The target, a PRC-barrel domain-containing protein from Actinomycetota: MLFSKSRKHKVVSTGTAETVARVKGFVVDPATRHVVALMVRKSKQGDTLPWTRISGFGPDAVTVADEAAIGPADEPIAALSGKSNTMLKKQAISSFGDHIGTVTDVAFDGDTGAIQSVLVDGEPVPADRLLGVGSYAVVLEAEPTP

The starting design, a 90-residue minibinder: SNLKKNIRAIFQEGGFTPGTPEQDFEALIKILELVKNDKEYFERTEKFYNIMIKKGREDKLSKKERKAVDKKIKELEKKIKEVKKELEKQ

Predicted structure:
């Protein structure tokens, strides 16, 4: 699944079949290389949907058991989501300080939230190179030079 | 080399890992200190520093964050100028 195609998804309560929010963005933990929460909009409950509260992440919608899954960010998620809650359109820098390009998309597993790759100027970089996500740039581990 | 290892460590200690705007600029200042005596390496990274300075100035931040980030941007700009001057002696 891609961030760019998923950030417009409806959040639907399975209990009421009602749309309760819309996906705004993604909170990534670079240490685990997983999506740990979604940022959402159009919800009175708050702006954060923890990954663990998602019932399903499909091609067209995200499902939750009820609207109460959405709330304010808890401390672990808030620490990751400061000003820097999206990777899209950020600059990519190598772990050696070289400019690589611009993050154009992120591929992830809809079942687990695992980051699969980071697309820099359209070219996939494997997720095991993801080192950090800052306010203005994403850091990707450079390949060792023999 | 020790230089590449030390730059990588900066990214793992804070700034960009995640990082607030201020923390990101603090990391750049630390990287610049490490590359200040390597003209080729400094020149490879200079364009990125200028891109980041522009983005930091254009960002819409709280009043408190704006003050903190502008201070770090000024520090970074001053350091870039100092490093360029020292490298021209080589």
């Amino acid at each position: 699944m891609l961030f760019s195609k998923s950030r417009k998804h409806k959040v639907v309560s399975t209990g009421t079949a009602e749309t309760v929010a819309r996906v705004k963005g993604f909170v990534v933990d670079p240490a685990t290389r997983h999506v740990v929460a979604l940022m959402v909009r159009k919800s009175k409950q708050g702006d954060t949907l923890p990954w663990t509260r998602i019932s399903g992440f499909g091609p067209d919608a995200v499902t939750v058991a009820d609207e109460a899954a959405i709330g304010p960010a808890d401390e672990p998620i808030a620490a990751l989501s400061g000003k820097s809650n999206t990777m899209l359109k950020k600059q990519a820098i190598s772990s050696f300080g070289d400019h690589i390009g611009t993050v154009t998309d992120v591929a992830f597993d809809g079942d687990t939230g695992a980051i699969q790759s980071v697309l820099v100027d359209g070219e996939p970089v494997p997720a095991d190179r993801l080192l950090g996500v800052g306010s203005y740039a994403v850091v990707l581990e450079a390949e060792p030079t023999p | 080399s020790n230089l590449k290892k030390n730059i990588r460590a900066i990214f793992q200690e804070g700034g960009f890992t995640p990082g607030t705007p201020e923390q990101d600029f603090e990391a750049l200042i630390k990287i610049l200190e490490l590359v200040k005596n390597d003209k080729e390496y400094f020149e490879r990274t200079e364009k990125f520093y200028n891109i980041m300075i522009k983005k930091g100035r254009e960002d819409k931040l709280s009043k408190k964050e704006r003050k903190a980030v502008d201070k770090k941007i000024k520090e970074l700009e001053k350091k870039i100028k100092e490093v360029k001057k020292e490298l021209e002696k080589q």

The site combined a loop carrying target S95, F96, G97 and D98 with a stretch from L131 to V139. The binder's first and third helices met the former, while its first loop and second helix lay along the latter. Every structure and outcome here was computed, and none was measured. Each design was compared with the template, the best design up to that point.

Y to F at position 41 and K to S at position 55 were together computed to be neutral. Without its hydroxyl, binder F41 still lay against target F96 but lost the hydrogen bond to its backbone, so that bond appeared dispensable. Binder S55 rested on target Y136, which the lysine had only grazed. The starting design remained the template.

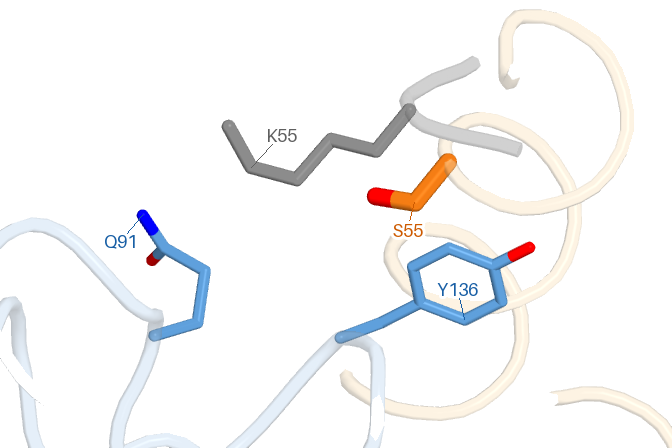
K to S at position 55 near target Q91 and Y136, with the old side chain gray, the new one orange and target residues blue. In every panel, a dashed line is a polar contact in that particular model; some don't hold up in repeat predictions, and the text doesn't count them.

The next design, Q to S at position 12 with F to Y at position 16, was computed to be favorable. In the binder's first loop, Y16 kept an aromatic ring against target G134 and V139 and reached G132, giving up A137 and a backbone hydrogen bond to V133. Glycines leave backbone exposed, which may suit a flat ring. Binder S12 only brushed target A31. Neither mutation could be credited alone, and both entered the template.

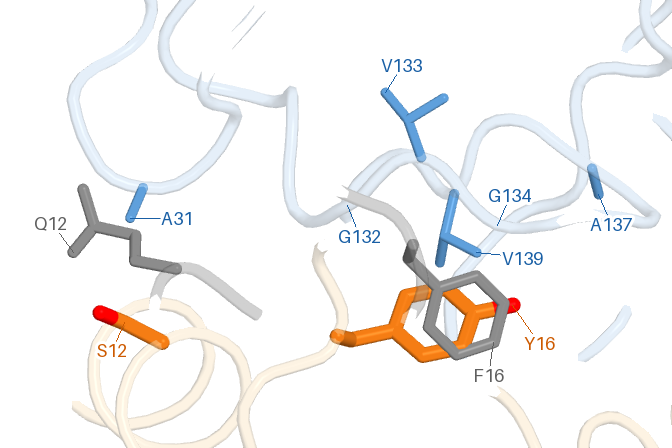
F to Y at position 16 and Q to S at position 12 near target A31, G132, G134 and V139, with the old binder overlaid on the new pose.

Combining F to L at position 25 with F to Y at position 48 was computed to be unfavorable. On the second helix, binder L25 no longer reached target Y136. On the third, binder Y48 moved from target S95 and V139 to G97 and H99. Either lost aromatic packing or an added hydroxyl beside a nonpolar patch could have been responsible.

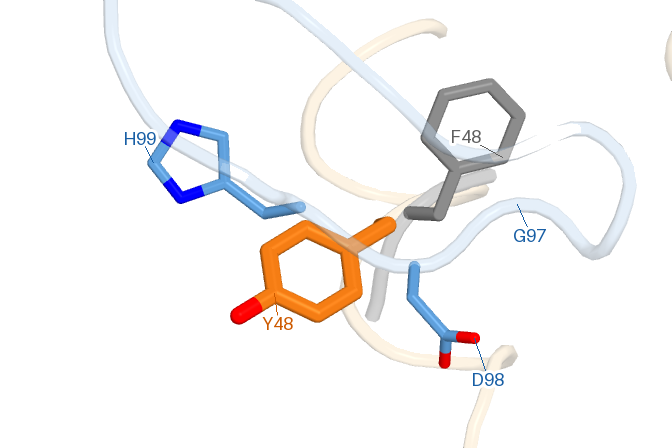
F to Y at position 48 near target G97, D98 and H99, with the old binder overlaid on the new pose.

No real change was computed for S to Q at position 12, D to E at position 24 and T to F at position 45. The longer binder E24 preserved aspartate's hydrogen bonds to target S135. Binder Q12 met target L131, and binder F45 spread across target S95, F96 and G97. The added packing brought no net gain, and the template stood.

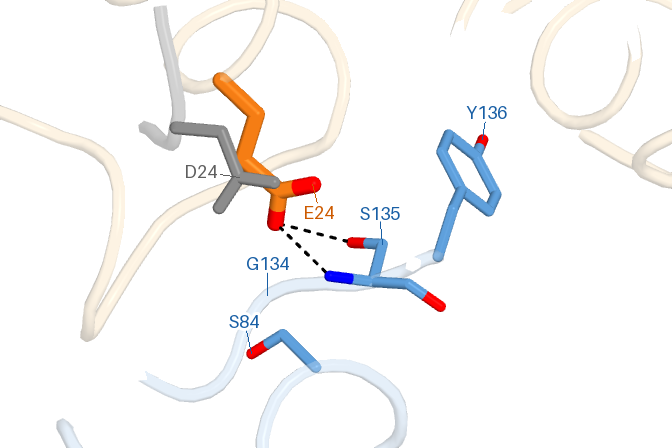
D to E at position 24 near target G134, S135 and Y136.

R to M at position 8, Y to L at position 16 and R to I at position 44 were computed to be strongly unfavorable, leaving no reliable model of the complex. In the template, binder R8 had hydrogen-bonded to the backbone of target A31, Y16 had covered target G132 and G134, and R44 had lain against target F96. The damage could not be assigned among these changes.

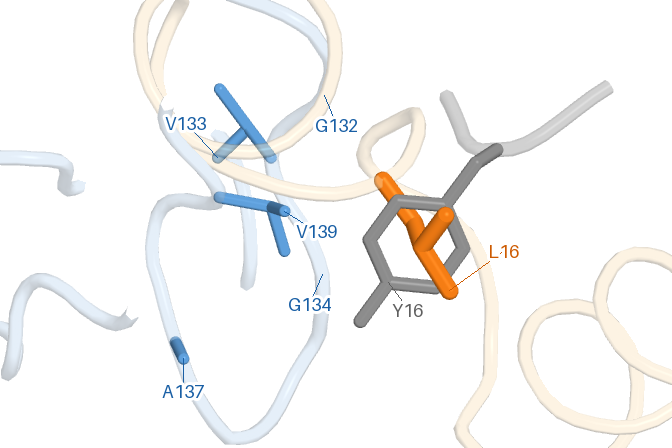
Y to L at position 16, placed on the earlier pose near target G132, G134 and V139.

For K to R at position 47 with F to Y at position 48, the computed outcome was strongly unfavorable. The binder shifted, and R47, though still positive, lost the lysine's salt bridge with target D98 and its contact with G97. Binder Y48 again left target V139, this time for I93 and H99, suggesting that the hydroxyl fitted poorly in phenylalanine's place.

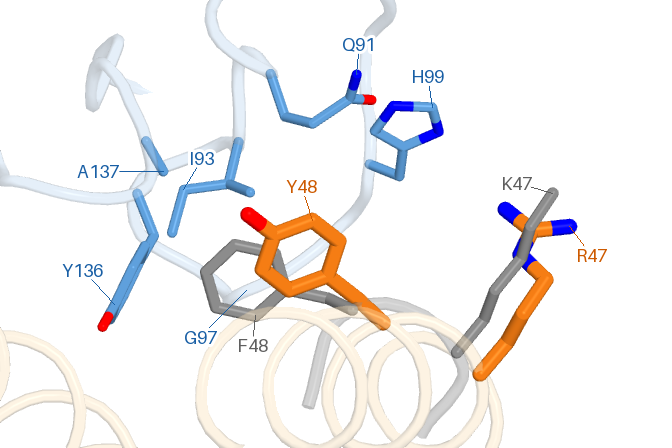
F to Y at position 48 and K to R at position 47 near target I93, G97 and H99, with the old binder overlaid on the new pose.

A design with R to F at position 8, Y to N at position 16 and D to F at position 24 was computed to be very unfavorable. In an altered pose, binder F8 lay on target S95 and F96, while the small, polar N16 made no lasting contact. Binder F24 met target Y136 and A137, but its side chain could not hydrogen-bond to S135. The new rings apparently did not make up for the lost interactions.

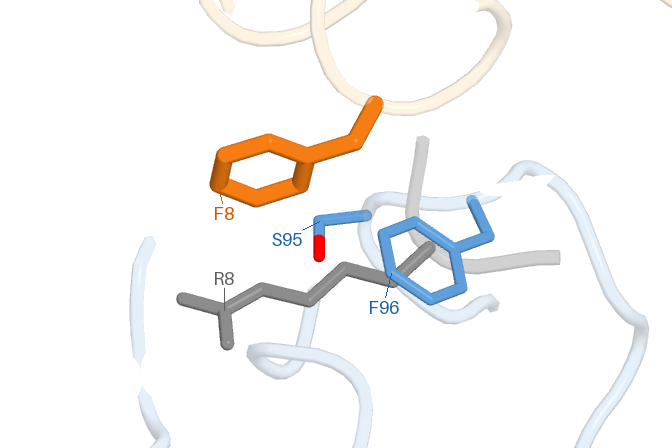
R to F at position 8 near target S95 and F96, with the old binder overlaid on the new pose.

On its own, R to I at position 44 was computed to be strongly unfavorable, enough to have explained the earlier loss that included it. Isoleucine still touched target F96, so the contacts gave only a partial explanation. Binder T45 and F48 lost target F96 and S95, respectively, hinting that the short, branched side chain seated the third helix less well.

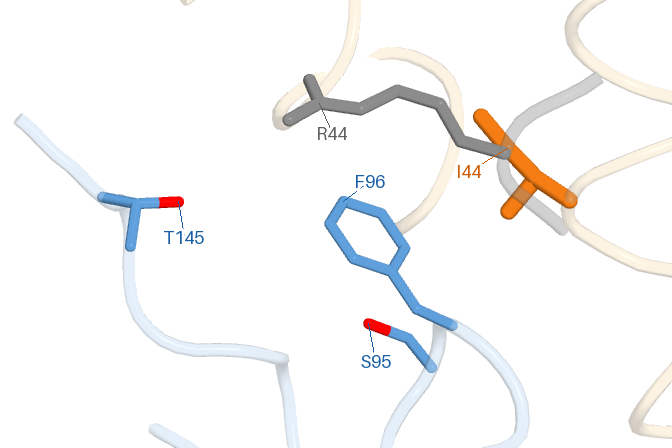
R to I at position 44 near target S95 and F96.

P to L at position 21 was also computed to be highly unfavorable, and no dependable pose emerged. Binder P21 had nestled against target S135 and Y136 near the start of the second helix. Its compact, rigid ring may have both fitted that space and set the backbone's shape.

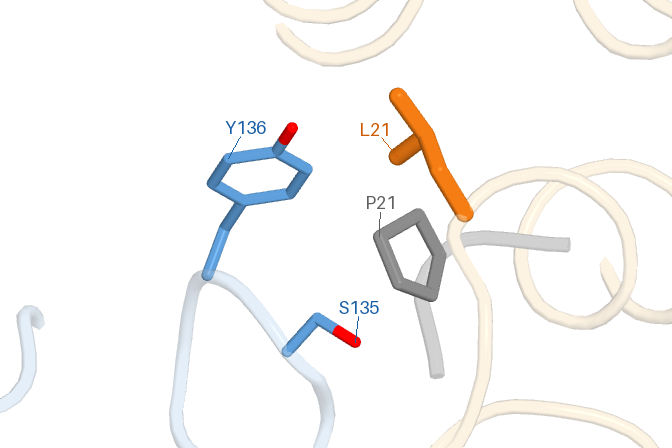
P to L at position 21 near target S135 and Y136.

Changing M to L at position 52 was computed to make little difference. Both side chains rested on target I93 from the third helix, consistent with either medium-sized nonpolar residue serving there. The template kept methionine.

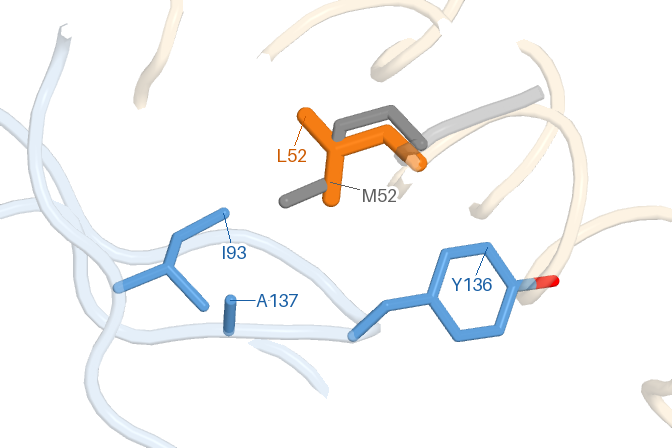
M to L at position 52 near target I93, Y136 and A137.

K to S at position 4 with T to Y at position 45 came out of the computation about even. The pose moved, and binder S4 traded contact with target P144 for a faint one with F96. Binder Y45 lay on target F96 and G97 and hydrogen-bonded to the S95 backbone. Again a ring at 45 added contacts without a net benefit, and the template was retained.

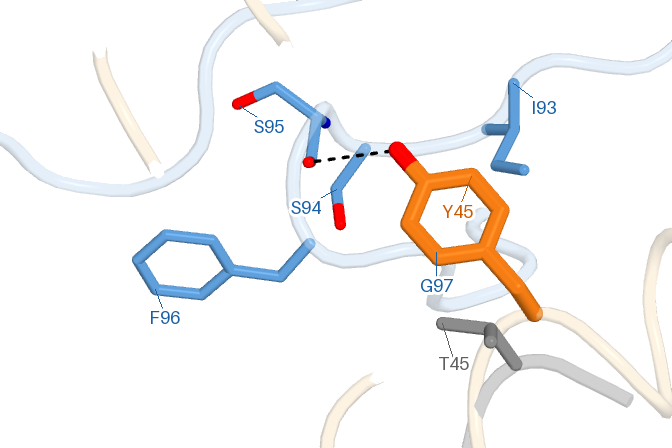
T to Y at position 45 near target S95, F96 and G97, with the old binder overlaid on the new pose.

The pairing of I to M at position 7 and K to S at position 47 was computed to be neutral. Binder M7 kept target L131 but lost E141, and binder S47 could not form the salt bridge with target D98. That bridge therefore seemed optional, and its loss an unlikely sole cause of the earlier result with R47. Neither mutation was kept.

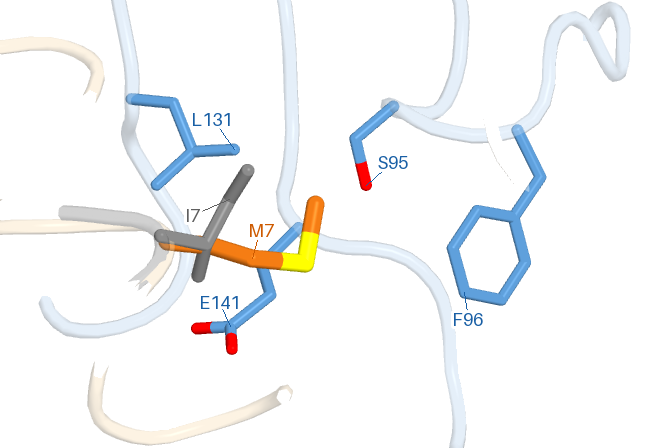
I to M at position 7 near target L131 and E141.

Together, T to F at position 17, G to E at position 19 and D to E at position 59 were computed to be strongly unfavorable, with no credible pose. Binder T17 had touched target P30 and L80, the G19 backbone had hydrogen-bonded to target S135, and D59 had hydrogen-bonded to target Y136. Larger side chains may have crowded the first loop, though no mutation was isolated.

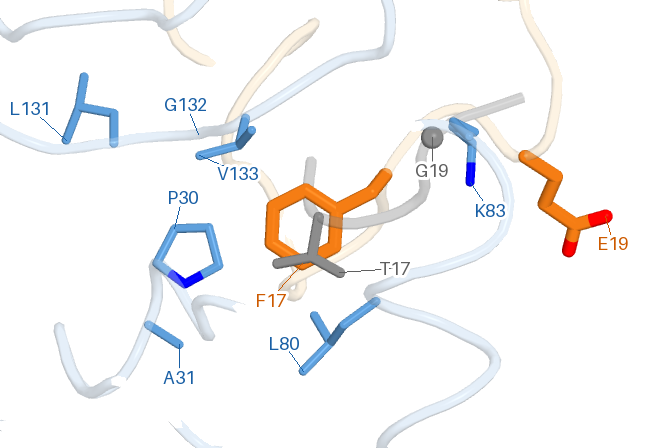
T to F at position 17 and G to E at position 19 near target P30, L80 and V133.

D to Q at position 24, Y to F at position 49 and K to A at position 55 were computed to be favorable. Binder Q24 kept the hydrogen bonds to target S135, so these needed no negative charge. Binder A55 stayed on target Y136 but lost the lysine's hydrogen bond to Q91, and position 49 remained clear of the target. The contacts did not single out a cause, and all three mutations joined the template.

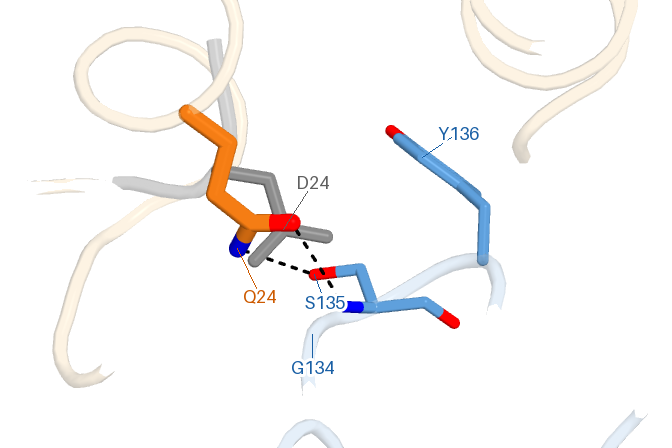
D to Q at position 24 near target G134, S135 and Y136.

The single mutation F to Q at position 11 was computed to be strongly unfavorable, and the binder could no longer be placed with confidence. From the first helix, F11 had packed against target S95, L131 and V139. A polar amide was probably a poor substitute on this largely hydrophobic patch.

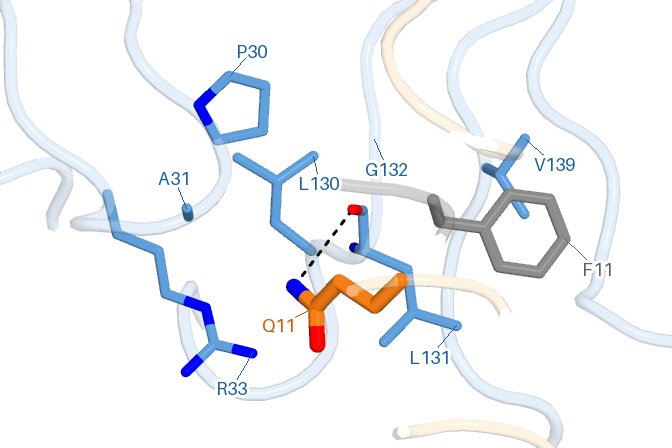
F to Q at position 11 near target L131, G132 and V139.

With D to Y at position 59, the computed effect was favorable. This binder loop residue gave up its hydrogen bond to target Y136 and lay against both S135 and Y136. Binder P21 and Q24 also gained contacts with target Y136, while A55 lost its own. Broader packing around that ring plausibly outweighed the lost bond, and Y59 was carried into the template.

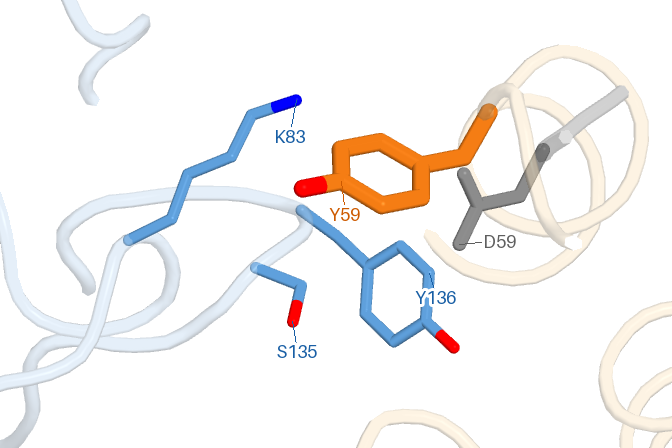
D to Y at position 59 near target K83, S135 and Y136.

E to L at position 13, Y to E at position 41 and F to Y at position 48 were computed to be very unfavorable, yielding no trustworthy pose. Binder E13 had touched target A31, and Y41 had only skimmed target F96. Binder F48 had been enclosed by target I93, S95, F96, G97 and V139, where a hydroxyl might be hard to accommodate. Every design with Y48 lost ground, although none tested it alone.

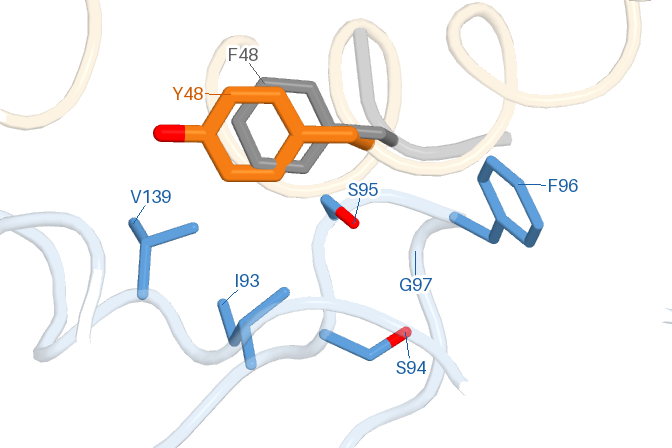
F to Y at position 48, placed on the earlier pose near target I93, F96 and V139.

The best design overall was the template that gained Y59, carrying S12, Y16, Q24, F49 and A55 as well. It was computed to be far more favorable than the start, with a confidently predicted interface.

Its sequence: SNLKKNIRAIFSEGGYTPGTPEQQFEALIKILELVKNDKEYFERTEKFFNIMIKAGREYKLSKKERKAVDKKIKELEKKIKEVKKELEKQ

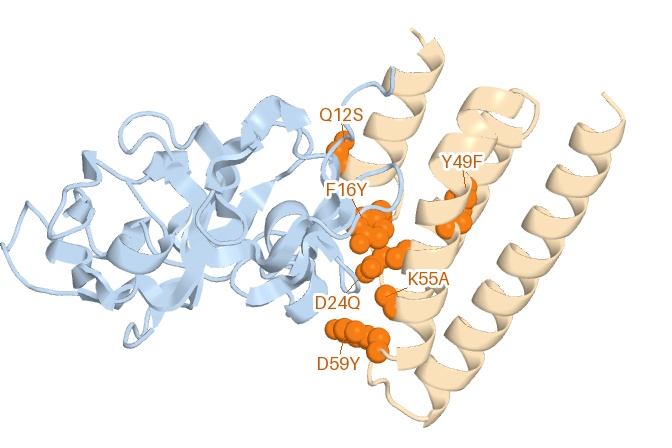
The final complex, with the target pale blue, the binder pale orange and side chains that differ from the start as orange spheres.

The predictions favored a binder that covered the target's hydrophobic surface with rings: F11 on target L131 and V139, F48 between target I93 and V139, and Y16 along target G132 to G134. Around target S135 and Y136, they favored proline at binder position 21, tyrosine at 59, and a hydrogen-bonding side chain at 24, where aspartate, glutamate and glutamine all served. Beside target F96, they preferred arginine to isoleucine at binder position 44. Binder positions 45, 52 and 55 appeared tolerant, and the salt bridge to target D98 seemed expendable.

The clearest mutations to avoid were glutamine at 11, leucine at 21 and isoleucine at 44. With less certainty, because each came with other mutations, the predictions also disfavored tyrosine at 48, loss of the ring at 16 or 25, nonpolar residues at 8 or 24, and added bulk at 17 and 19.